# Nanobody mutations against an MPN domain-containing protein

The surface this nanobody covers is built largely from loops, with neighbouring helices and strands adding hydrophobic and acidic side chains. It belongs to an MPN domain-containing protein from a Deltaproteobacteria bacterium.

Target sequence: MVIGIYLSTLELMRDLKISSYVLDMMLRHAEREYPNEACGIVIGPKTKRVALGVFPVKNIQDELHARDPQRYPRQAKTAYQMDPKEVKVVEKEAESKAFEPKLFYHSHPDHAVYFSDEDKAMACPWGEPSYPEVGHVVISVEQGKARAASEFYWNSMTKTFEERKLR

Starting nanobody: QVQLQESGGGLVQAGGSLRLSCTYSGQTGNILAFGWFRQAPGKERETVATIFFGIGMNQYADAVKGRFTISRDNAKDTVYLEMNSLKPEDTAVYYCASLRLLSDDTFKYNWGQGTQVTVSS

Co-folded model of the target and the binder:
């Protein structure tokens, strides 16, 4: 009767598989966008806990700031907004393959890995996560080189985000 | 301050459609999200749909997926909720809400006054 206890324990662990290839693609995108924040989406099969397809998404924060600096006071060096047109392309690609979002990612140029109160508010604007199964990867890029990355994921039992280091 | 004003509610027969509008004005800097919520008599307010400015994906409650669509028109400073295939259980007061990040790194929620939607059988 010991087998049942072990299966229960395994179901509580964070077990989304992120290959070194998928991680490297996110890190290289973050380096290419330095000194701006990079952002993007990683998709994978609905039936498996694996992150497979990395989709870099244009950060339109500078365009928004240029258009209306009072409404969008921050620039792409310290903020991001994913281009909604490109996000729709990713959604369509995922639907065509029976895939779903597994990770959202963004980078912090010249700052450490940290899941800020703003990041938490964007994930949980009304107090609960809008995408409770999707992890949030934050990448630190210092002087143009990726130095650290972590996934922040929702624990529905504790009602908090937990950190898993990826690099 | 952000001011939110809903419009477009009314009485409609089951199977019908309505489009709600939420016009926003005032100090609208650094908005992170808009949401539509509803509250039926004797029930708690519930999330209906969210539009995120950062991620750019929209989120819907299960009960309205495939029937409702949230969208925004930045030129008109308006967020919409297109409601199709309406059911009597959609009857509620519908509220628009916004979330802003303020310059002191605190968060500010703003709510509209609400608009009544009544779906008759």
């Amino acid at each position: 009767m010991v087998i049942g206890i072990y299966l229960s324990t395994l179901e509580l662990m964070r077990d989304l598989k992120i290959s070194s290839y998928v991680l490297d693609m996110m890190l290289r995108h973050a380096e290419r966008e330095y000194p701006n924040e990079a952002c993007g989406i990683v998709i994978g099969p609905k039936t498996k806990r694996v992150a497979l397809g990395v989709f870099p998404v244009k950060n339109i924060q500078d365009e928004l700031h240029a258009r209306d600096p009072q409404r969008y006071p921050r620039q792409a060096k310290t903020a991001y907004q994913m281009d909604p047109k490109e996000v729709k392309v990713v959604e369509k690609e995922a639907e065509s393959k029976a895939f779903e979002p597994k990770l959202f990612y963004h980078s912090h140029p010249d700052h450490a890995v940290y899941f800020s109160d703003e990041d938490k508010a964007m994930a949980c604007p009304w107090g609960e996560p809008s995408y409770p199964e999707v992890g949030h990867v934050v990448i630190s890029v210092e002087q143009g080189k990726a130095r650290a990355a972590s996934e922040f994921y929702w624990n529905s039992m504790t009602k908090t985000f937990e950190e898993r280091k990826l690099r | 301050q952000v001011q939110l004003q809903e419009s477009g509610g009314g009485l409609v027969q089951a199977g019908g459609s309505l489009r709600l509008s939420c016009t926003y004005s005032g100090q609208t800097g650094n908005i992170l999200a808009f949401g539509w919520f509803r509250q039926a008599p004797g029930k708690e307010r519930e999330t209906v749909a969210t539009i995120f400015f950062g991620i750019g994906m929209n989120q819907y409650a299960d009960a309205v997926k495939g029937r409702f669509t949230i969208s925004r028109d930045n030129a008109k400073d308006t967020v919409y909720l297109e409601m199709n295939s309406l059911k009597p259980e959609d009857t509620a007061v519908y509220y628009c809400a916004s979330l802003r990040l303020l310059s002191d790194d605190t968060f500010k929620y703003n709510w509209g006054q609400g608009t009544q939607v009544t779906v008759s059988s």

Numbering runs sequentially along each chain, without an antibody scheme, and every mutation is in the binder. All structures and binding effects here are computed, so experiments might tell a different story.

## Phenylalanine in place of Ala97

Ala97 in CDR3 rests against the target's Trp126. What does phenylalanine do there?

Predicted affinity is far lower, and no reliable binding pose emerges. The ring probably crowds the space that the tryptophan occupies.

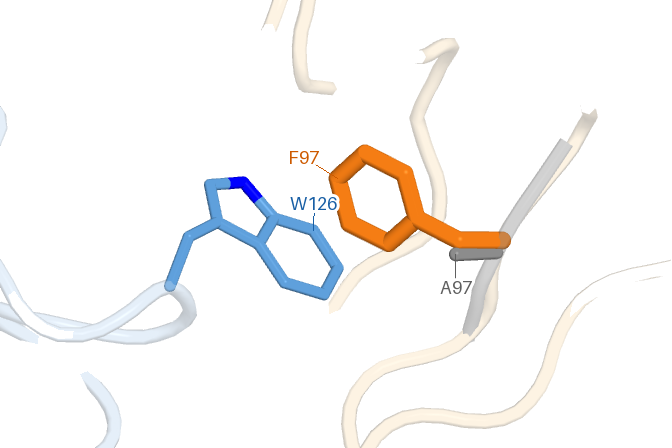
Phenylalanine in place of Ala97, overlaid on the earlier pose beside Trp126, with the old side chain gray, the new one orange and the target's residue blue. The close-ups each come from a single predicted structure, whose polar contacts are dashed; the description keeps to bonds found in a majority of the models.

## Tyrosine in place of Thr50

Thr50 in CDR2 both touches and hydrogen-bonds to the target's Trp126. Can tyrosine, which also has a hydroxyl, take over?

This is a much poorer predicted binder, with no trustworthy placement. Tyrosine likely holds its hydroxyl too far out to keep the bond.

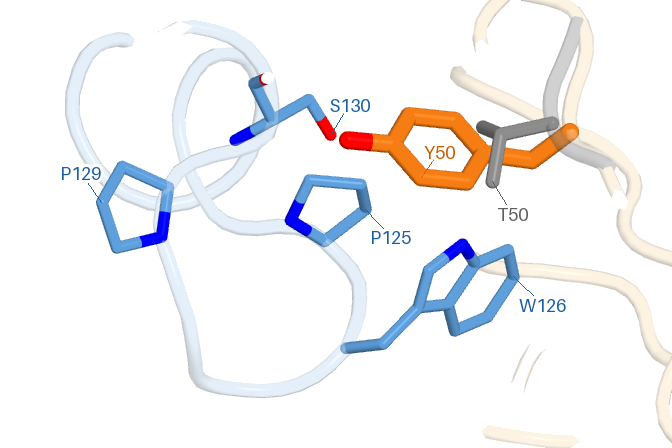
Tyrosine in place of Thr50, overlaid on the earlier pose near target Pro125, Trp126 and Ser130.

## Tyrosine in place of Phe52, aspartate in place of Gly54

In CDR2, Phe52 lies against the target's Pro125 and Ser130, while Gly54 bonds backbone to backbone with its Met82. How do tyrosine and aspartate fare?

The modelled interface deteriorates sharply, leaving the pose uncertain. Aspartate may disturb the backbone pairing, but either mutation could be responsible.

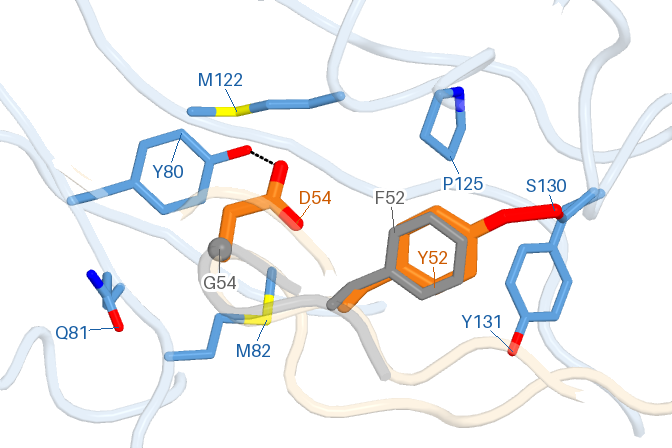
Tyrosine in place of Phe52 and aspartate in place of Gly54, near target Met82, Pro125 and Ser130.

## Arginine in place of Tyr109

Tyr109 in CDR3 contacts the target's Pro125 and Trp126 and hydrogen-bonds to the proline's backbone. What follows from arginine here?

Predicted affinity is higher, making this the best design so far. Arg109 lies along the target's Trp126 and bonds to its backbone, although the binder's Met57 loses contact with target Tyr131. A long, flexible hydrogen-bond donor may reach this loop's carbonyls more comfortably.

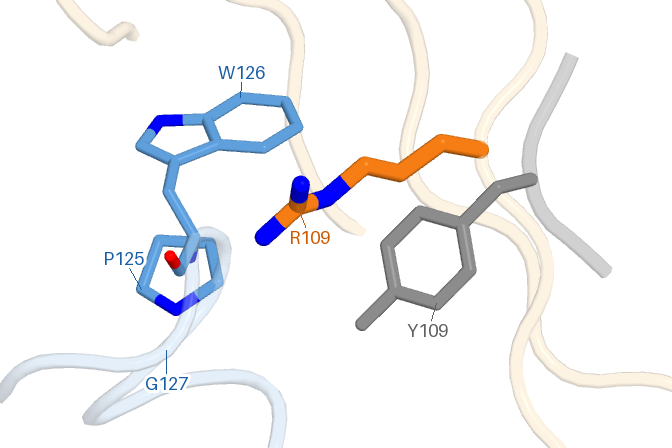
Arginine in place of Tyr109, with target Pro125, Trp126 and Gly127.

## Isoleucine in place of Leu32, tryptophan in place of Arg109

Leu32 in CDR1 now meets the target's Glu118 and Met122, and Arg109 holds its Trp126. Do isoleucine and tryptophan suit these sites?

Together they are predicted to be severely damaging. No dependable pose is found. The rigid indole might miss the backbone bond, though this round cannot separate that from isoleucine's different branching.

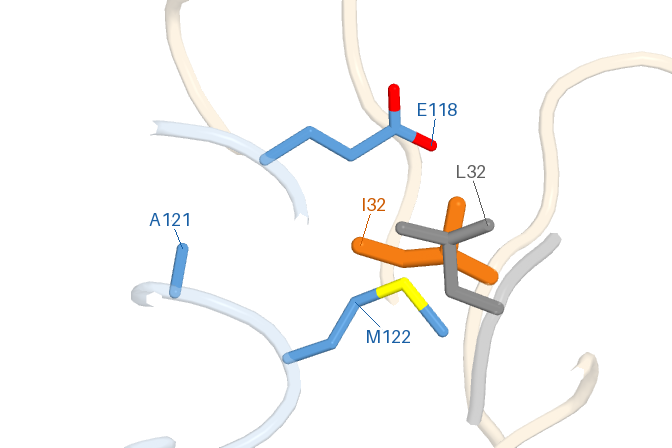
Isoleucine in place of Leu32, with target Glu118, Ala121 and Met122.

## Glutamate in place of Leu32, leucine in place of Gly56

Leu32 sits against the target's Glu118 and Met122, while Gly56 in CDR2 only grazes its Val87. What happens with glutamate and leucine?

The variant is far inferior by the score and cannot be placed reliably. Repulsion from the target's Glu118 is plausible, as is crowding by the new leucine.

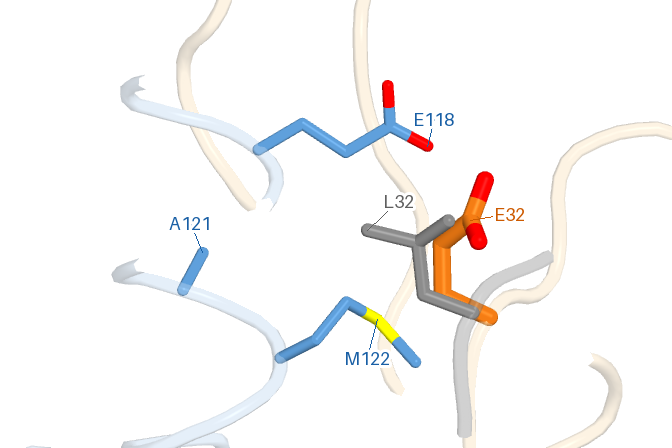
Glutamate in place of Leu32, with target Glu118, Ala121 and Met122.

## Aspartate in place of Arg109

Arg109 hydrogen-bonds to the backbone of the target's Trp126. What does reversing the charge with aspartate do?

Predicted affinity is much lower, and the pose is unresolved. Aspartate is short and cannot donate a hydrogen bond to a carbonyl, which may explain the loss.

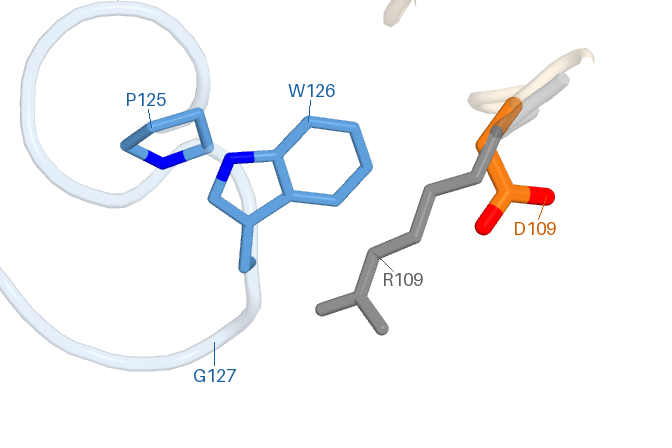
Aspartate in place of Arg109, with target Pro125, Trp126 and Gly127.

## Phenylalanine in place of Arg109

Arg109 also packs against the target's Trp126, as the original tyrosine does. Will phenylalanine serve?

It gives a far poorer predicted binder, without a credible pose. Tyrosine and arginine can both donate a hydrogen bond and phenylalanine cannot, suggesting that packing alone is insufficient. Arg109 stays.

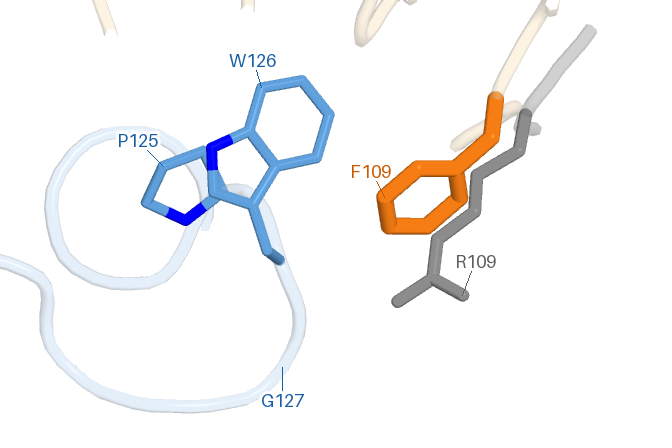
Phenylalanine in place of Arg109, with target Pro125, Trp126 and Gly127.

## Proline in place of Asp104

Asp104 in CDR3 makes no lasting contact with the target. Does proline change anything?

The modelled interface improves, and proline is carried forward. Pro104 only brushes the target's Asp117 and Glu118, while the binder's Asn30 regains its starting backbone bond to target Arg71 and contact with Pro73. Proline may stiffen the loop, or help by removing a negative charge near an acidic helix.

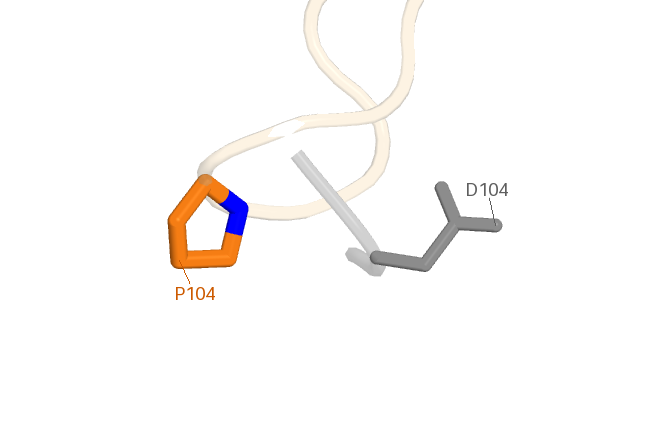
Proline in place of Asp104, with the old binder overlaid on the new pose and no target residue near enough to draw.

## Asparagine in place of Leu101

Leu101 in CDR3 leans on the target's Glu118. How does polar asparagine compare beside this charged residue?

Predicted affinity is lower. Asn101 scarcely reaches the glutamate, so leucine's value probably lies in covering the nonpolar stem of that side chain.

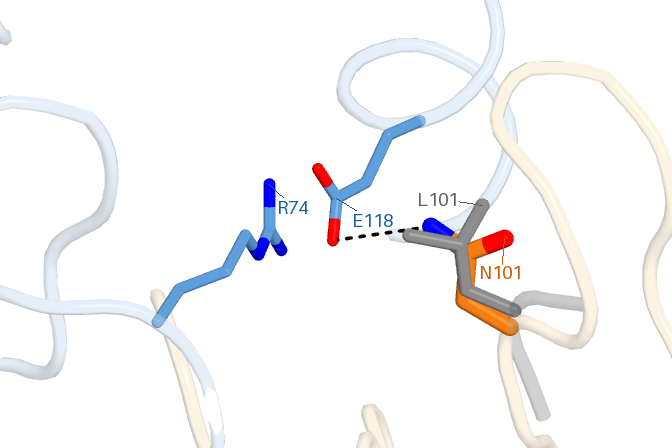
Asparagine in place of Leu101, with target Arg74 and Glu118.

## Isoleucine in place of Phe52, serine in place of Gly56

Phe52 now contacts the target's Pro125, Ser130 and Tyr131, and Gly56 skims its Val87. What comes of isoleucine and serine together?

The pair is predicted to be advantageous, and both join the best design so far. Ile52 keeps only the contact with target Tyr131, but Ser56 bonds to the backbone of target Met82 and packs against Met82 and Pro84. The added bond may drive the gain, though neither mutation is tested alone.

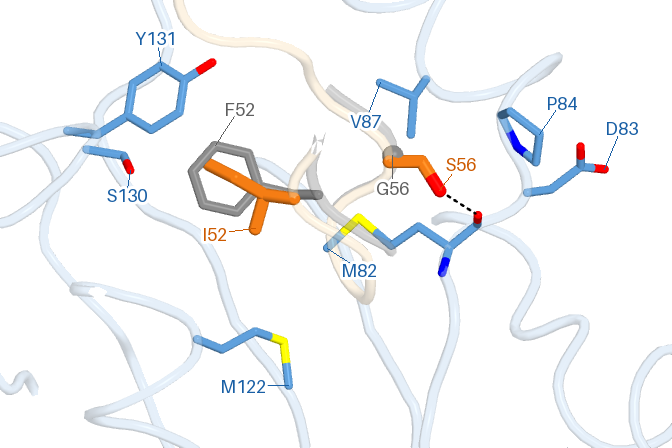
Isoleucine in place of Phe52 and serine in place of Gly56, near target Met82, Pro84 and Tyr131.

## Glutamate in place of Ser56

Ser56 touches the target's Met82 and Pro84 and bonds to the methionine's backbone. What does the longer glutamate offer?

The result is inferior by the score. Glu56 retains the packing but loses the bond, which likely needs serine's hydroxyl. Elsewhere, binder Ile52 shifts from target Tyr131 to Pro125, and new bonds from binder Asn74 to target Arg71 and Tyr72 do not compensate.

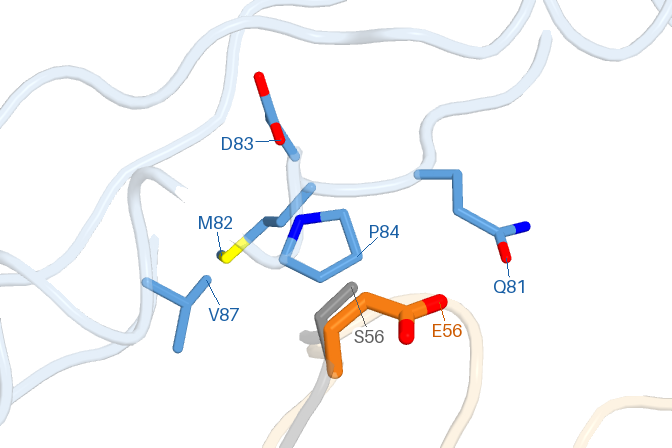
Glutamate in place of Ser56, near target Met82, Asp83 and Pro84.

## Leucine in place of Phe34, glutamate in place of Asp105

Phe34 in CDR1 hardly meets the target's Trp126, while Asp105 in CDR3 presses against its like-charged Asp117. How do leucine and glutamate affect things?

Predicted affinity is about the same, and neither is kept. Leu34 remains marginal, and Glu105 loses the packing but stays near the target's acid, so any repulsion presumably persists. Binder Ala33 gains contact with target Pro125.

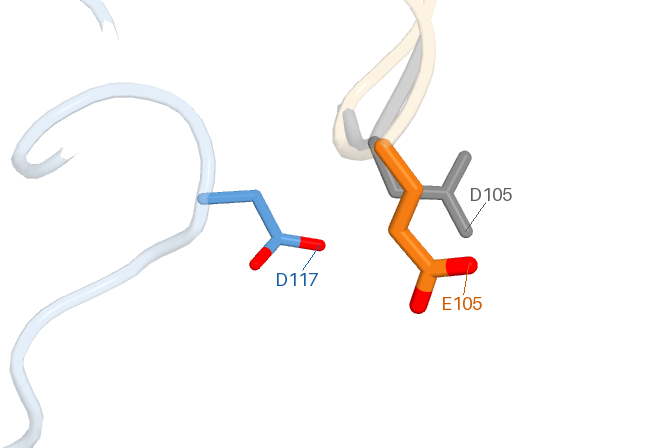
Glutamate in place of Asp105, beside target Asp117.

## Tyrosine in place of Met57, tryptophan in place of Ser98

Met57 in CDR2 nestles among the target's Val87, Glu91, Phe104 and Tyr131, and Ser98 in CDR3 just reaches its Trp126. What do two aromatic side chains do?

The modelled interface deteriorates greatly, with no convincing pose. Tyrosine may fit the pocket less well than flexible methionine, or tryptophan may crowd the base of CDR3.

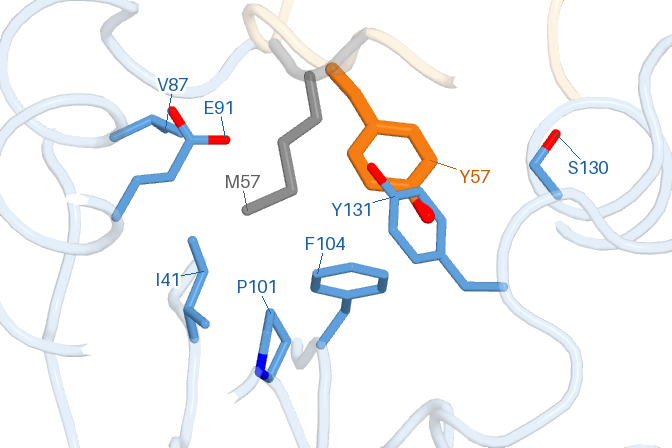
Tyrosine in place of Met57, overlaid on the earlier pose among target Val87, Glu91, Phe104 and Tyr131.

## Valine in place of Thr28

Thr28 in CDR1 hydrogen-bonds to the target's Arg71. What if valine keeps the shape without the hydroxyl?

The mutation is predicted to be tolerated, with no clear gain, so threonine stays. Val28 packs against the arginine, and binder Asn30, Arg72 and Ala33 gain contacts with target Arg74, Tyr72 and Pro125, respectively. These may offset the lost bond.

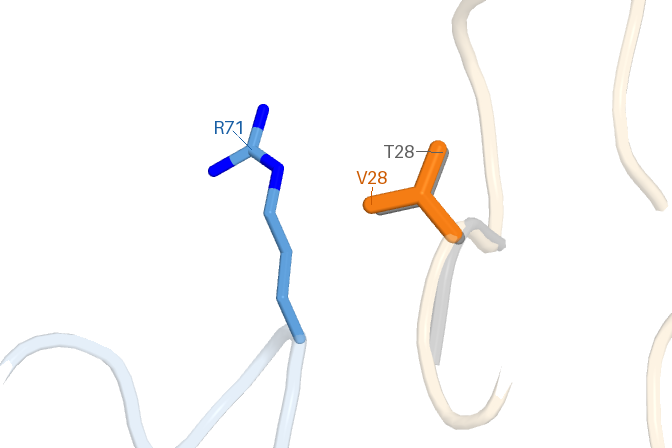
Valine in place of Thr28, beside target Arg71.

## Aspartate in place of Gly29

Gly29 in CDR1 lightly touches the target's Gln70 and Arg71. How does aspartate fare near that positive charge?

The variant is level by the score and is not adopted. Asp29 rests against the arginine without a salt bridge, perhaps explaining why the charge adds little.

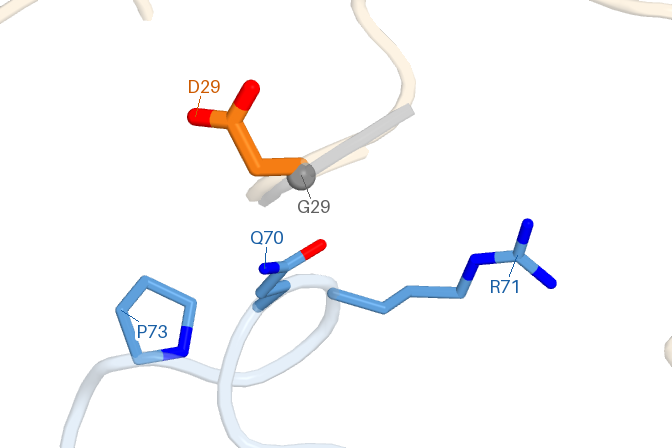
Aspartate in place of Gly29, with target Gln70, Arg71 and Pro73.

## Lysine in place of Gly35, tryptophan in place of Leu101

Gly35 in CDR1 makes glancing contact with the target's Trp126, and Leu101 covers its Glu118. What do the larger lysine and tryptophan bring?

They make a much poorer predicted binder. Each packs against the same target residue, and some contacts appear elsewhere, but binder Phe37 loses target Trp126 and binder Asn30 loses target Arg71 and Pro73. Bulk at either site may push the nanobody out of register.

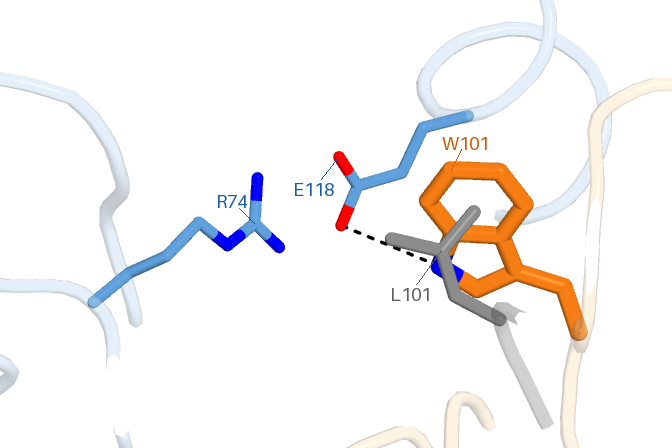
Tryptophan in place of Leu101, with target Arg74 and Glu118.

## What this target wants from a binder

The best design overall carries Ile52, Ser56, Pro104 and Arg109. It is a far better predicted binder than the start, with a confidently modelled interface.

Final sequence: QVQLQESGGGLVQAGGSLRLSCTYSGQTGNILAFGWFRQAPGKERETVATIIFGISMNQYADAVKGRFTISRDNAKDTVYLEMNSLKPEDTAVYYCASLRLLSPDTFKRNWGQGTQVTVSS

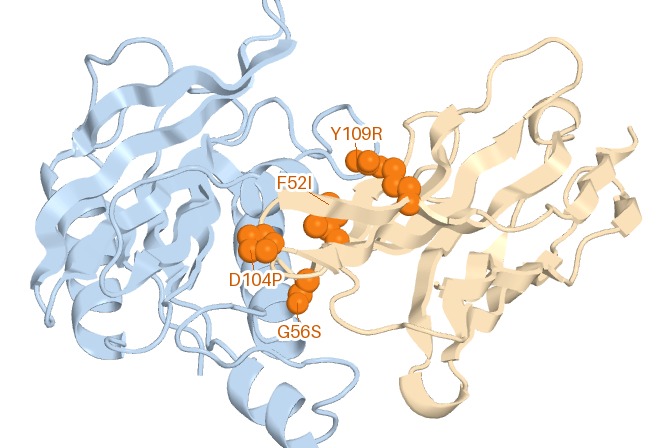
The final complex, with the target pale blue, the binder pale orange and side chains that differ from the start as orange spheres.

The predictions favor enclosing the target's Trp126 with the binder's Ala33, Phe37, Thr50, Ala97, Leu99 and Arg109. Positions 50 and 97 appear to need small side chains, and 109 a long hydrogen-bond donor, which in the final model reaches the backbone of target Pro125.

In CDR2, they favor Gly54 and Ser56 bonding to the backbone of target Met82, with aliphatic Ile52, Ile55 and Met57 covering the patch around target Phe104 and Tyr131. Beside the target's acidic helix, they prefer leucine at binder position 101 and proline at 104. The binder's Asn30 and Asp77 hold target Arg71 through a backbone bond and a salt bridge.

The predictions argue against adding bulk around the target's tryptophan, removing the donors at binder positions 56 and 109, or trading the binder's Leu101 for asparagine just because its partner is charged.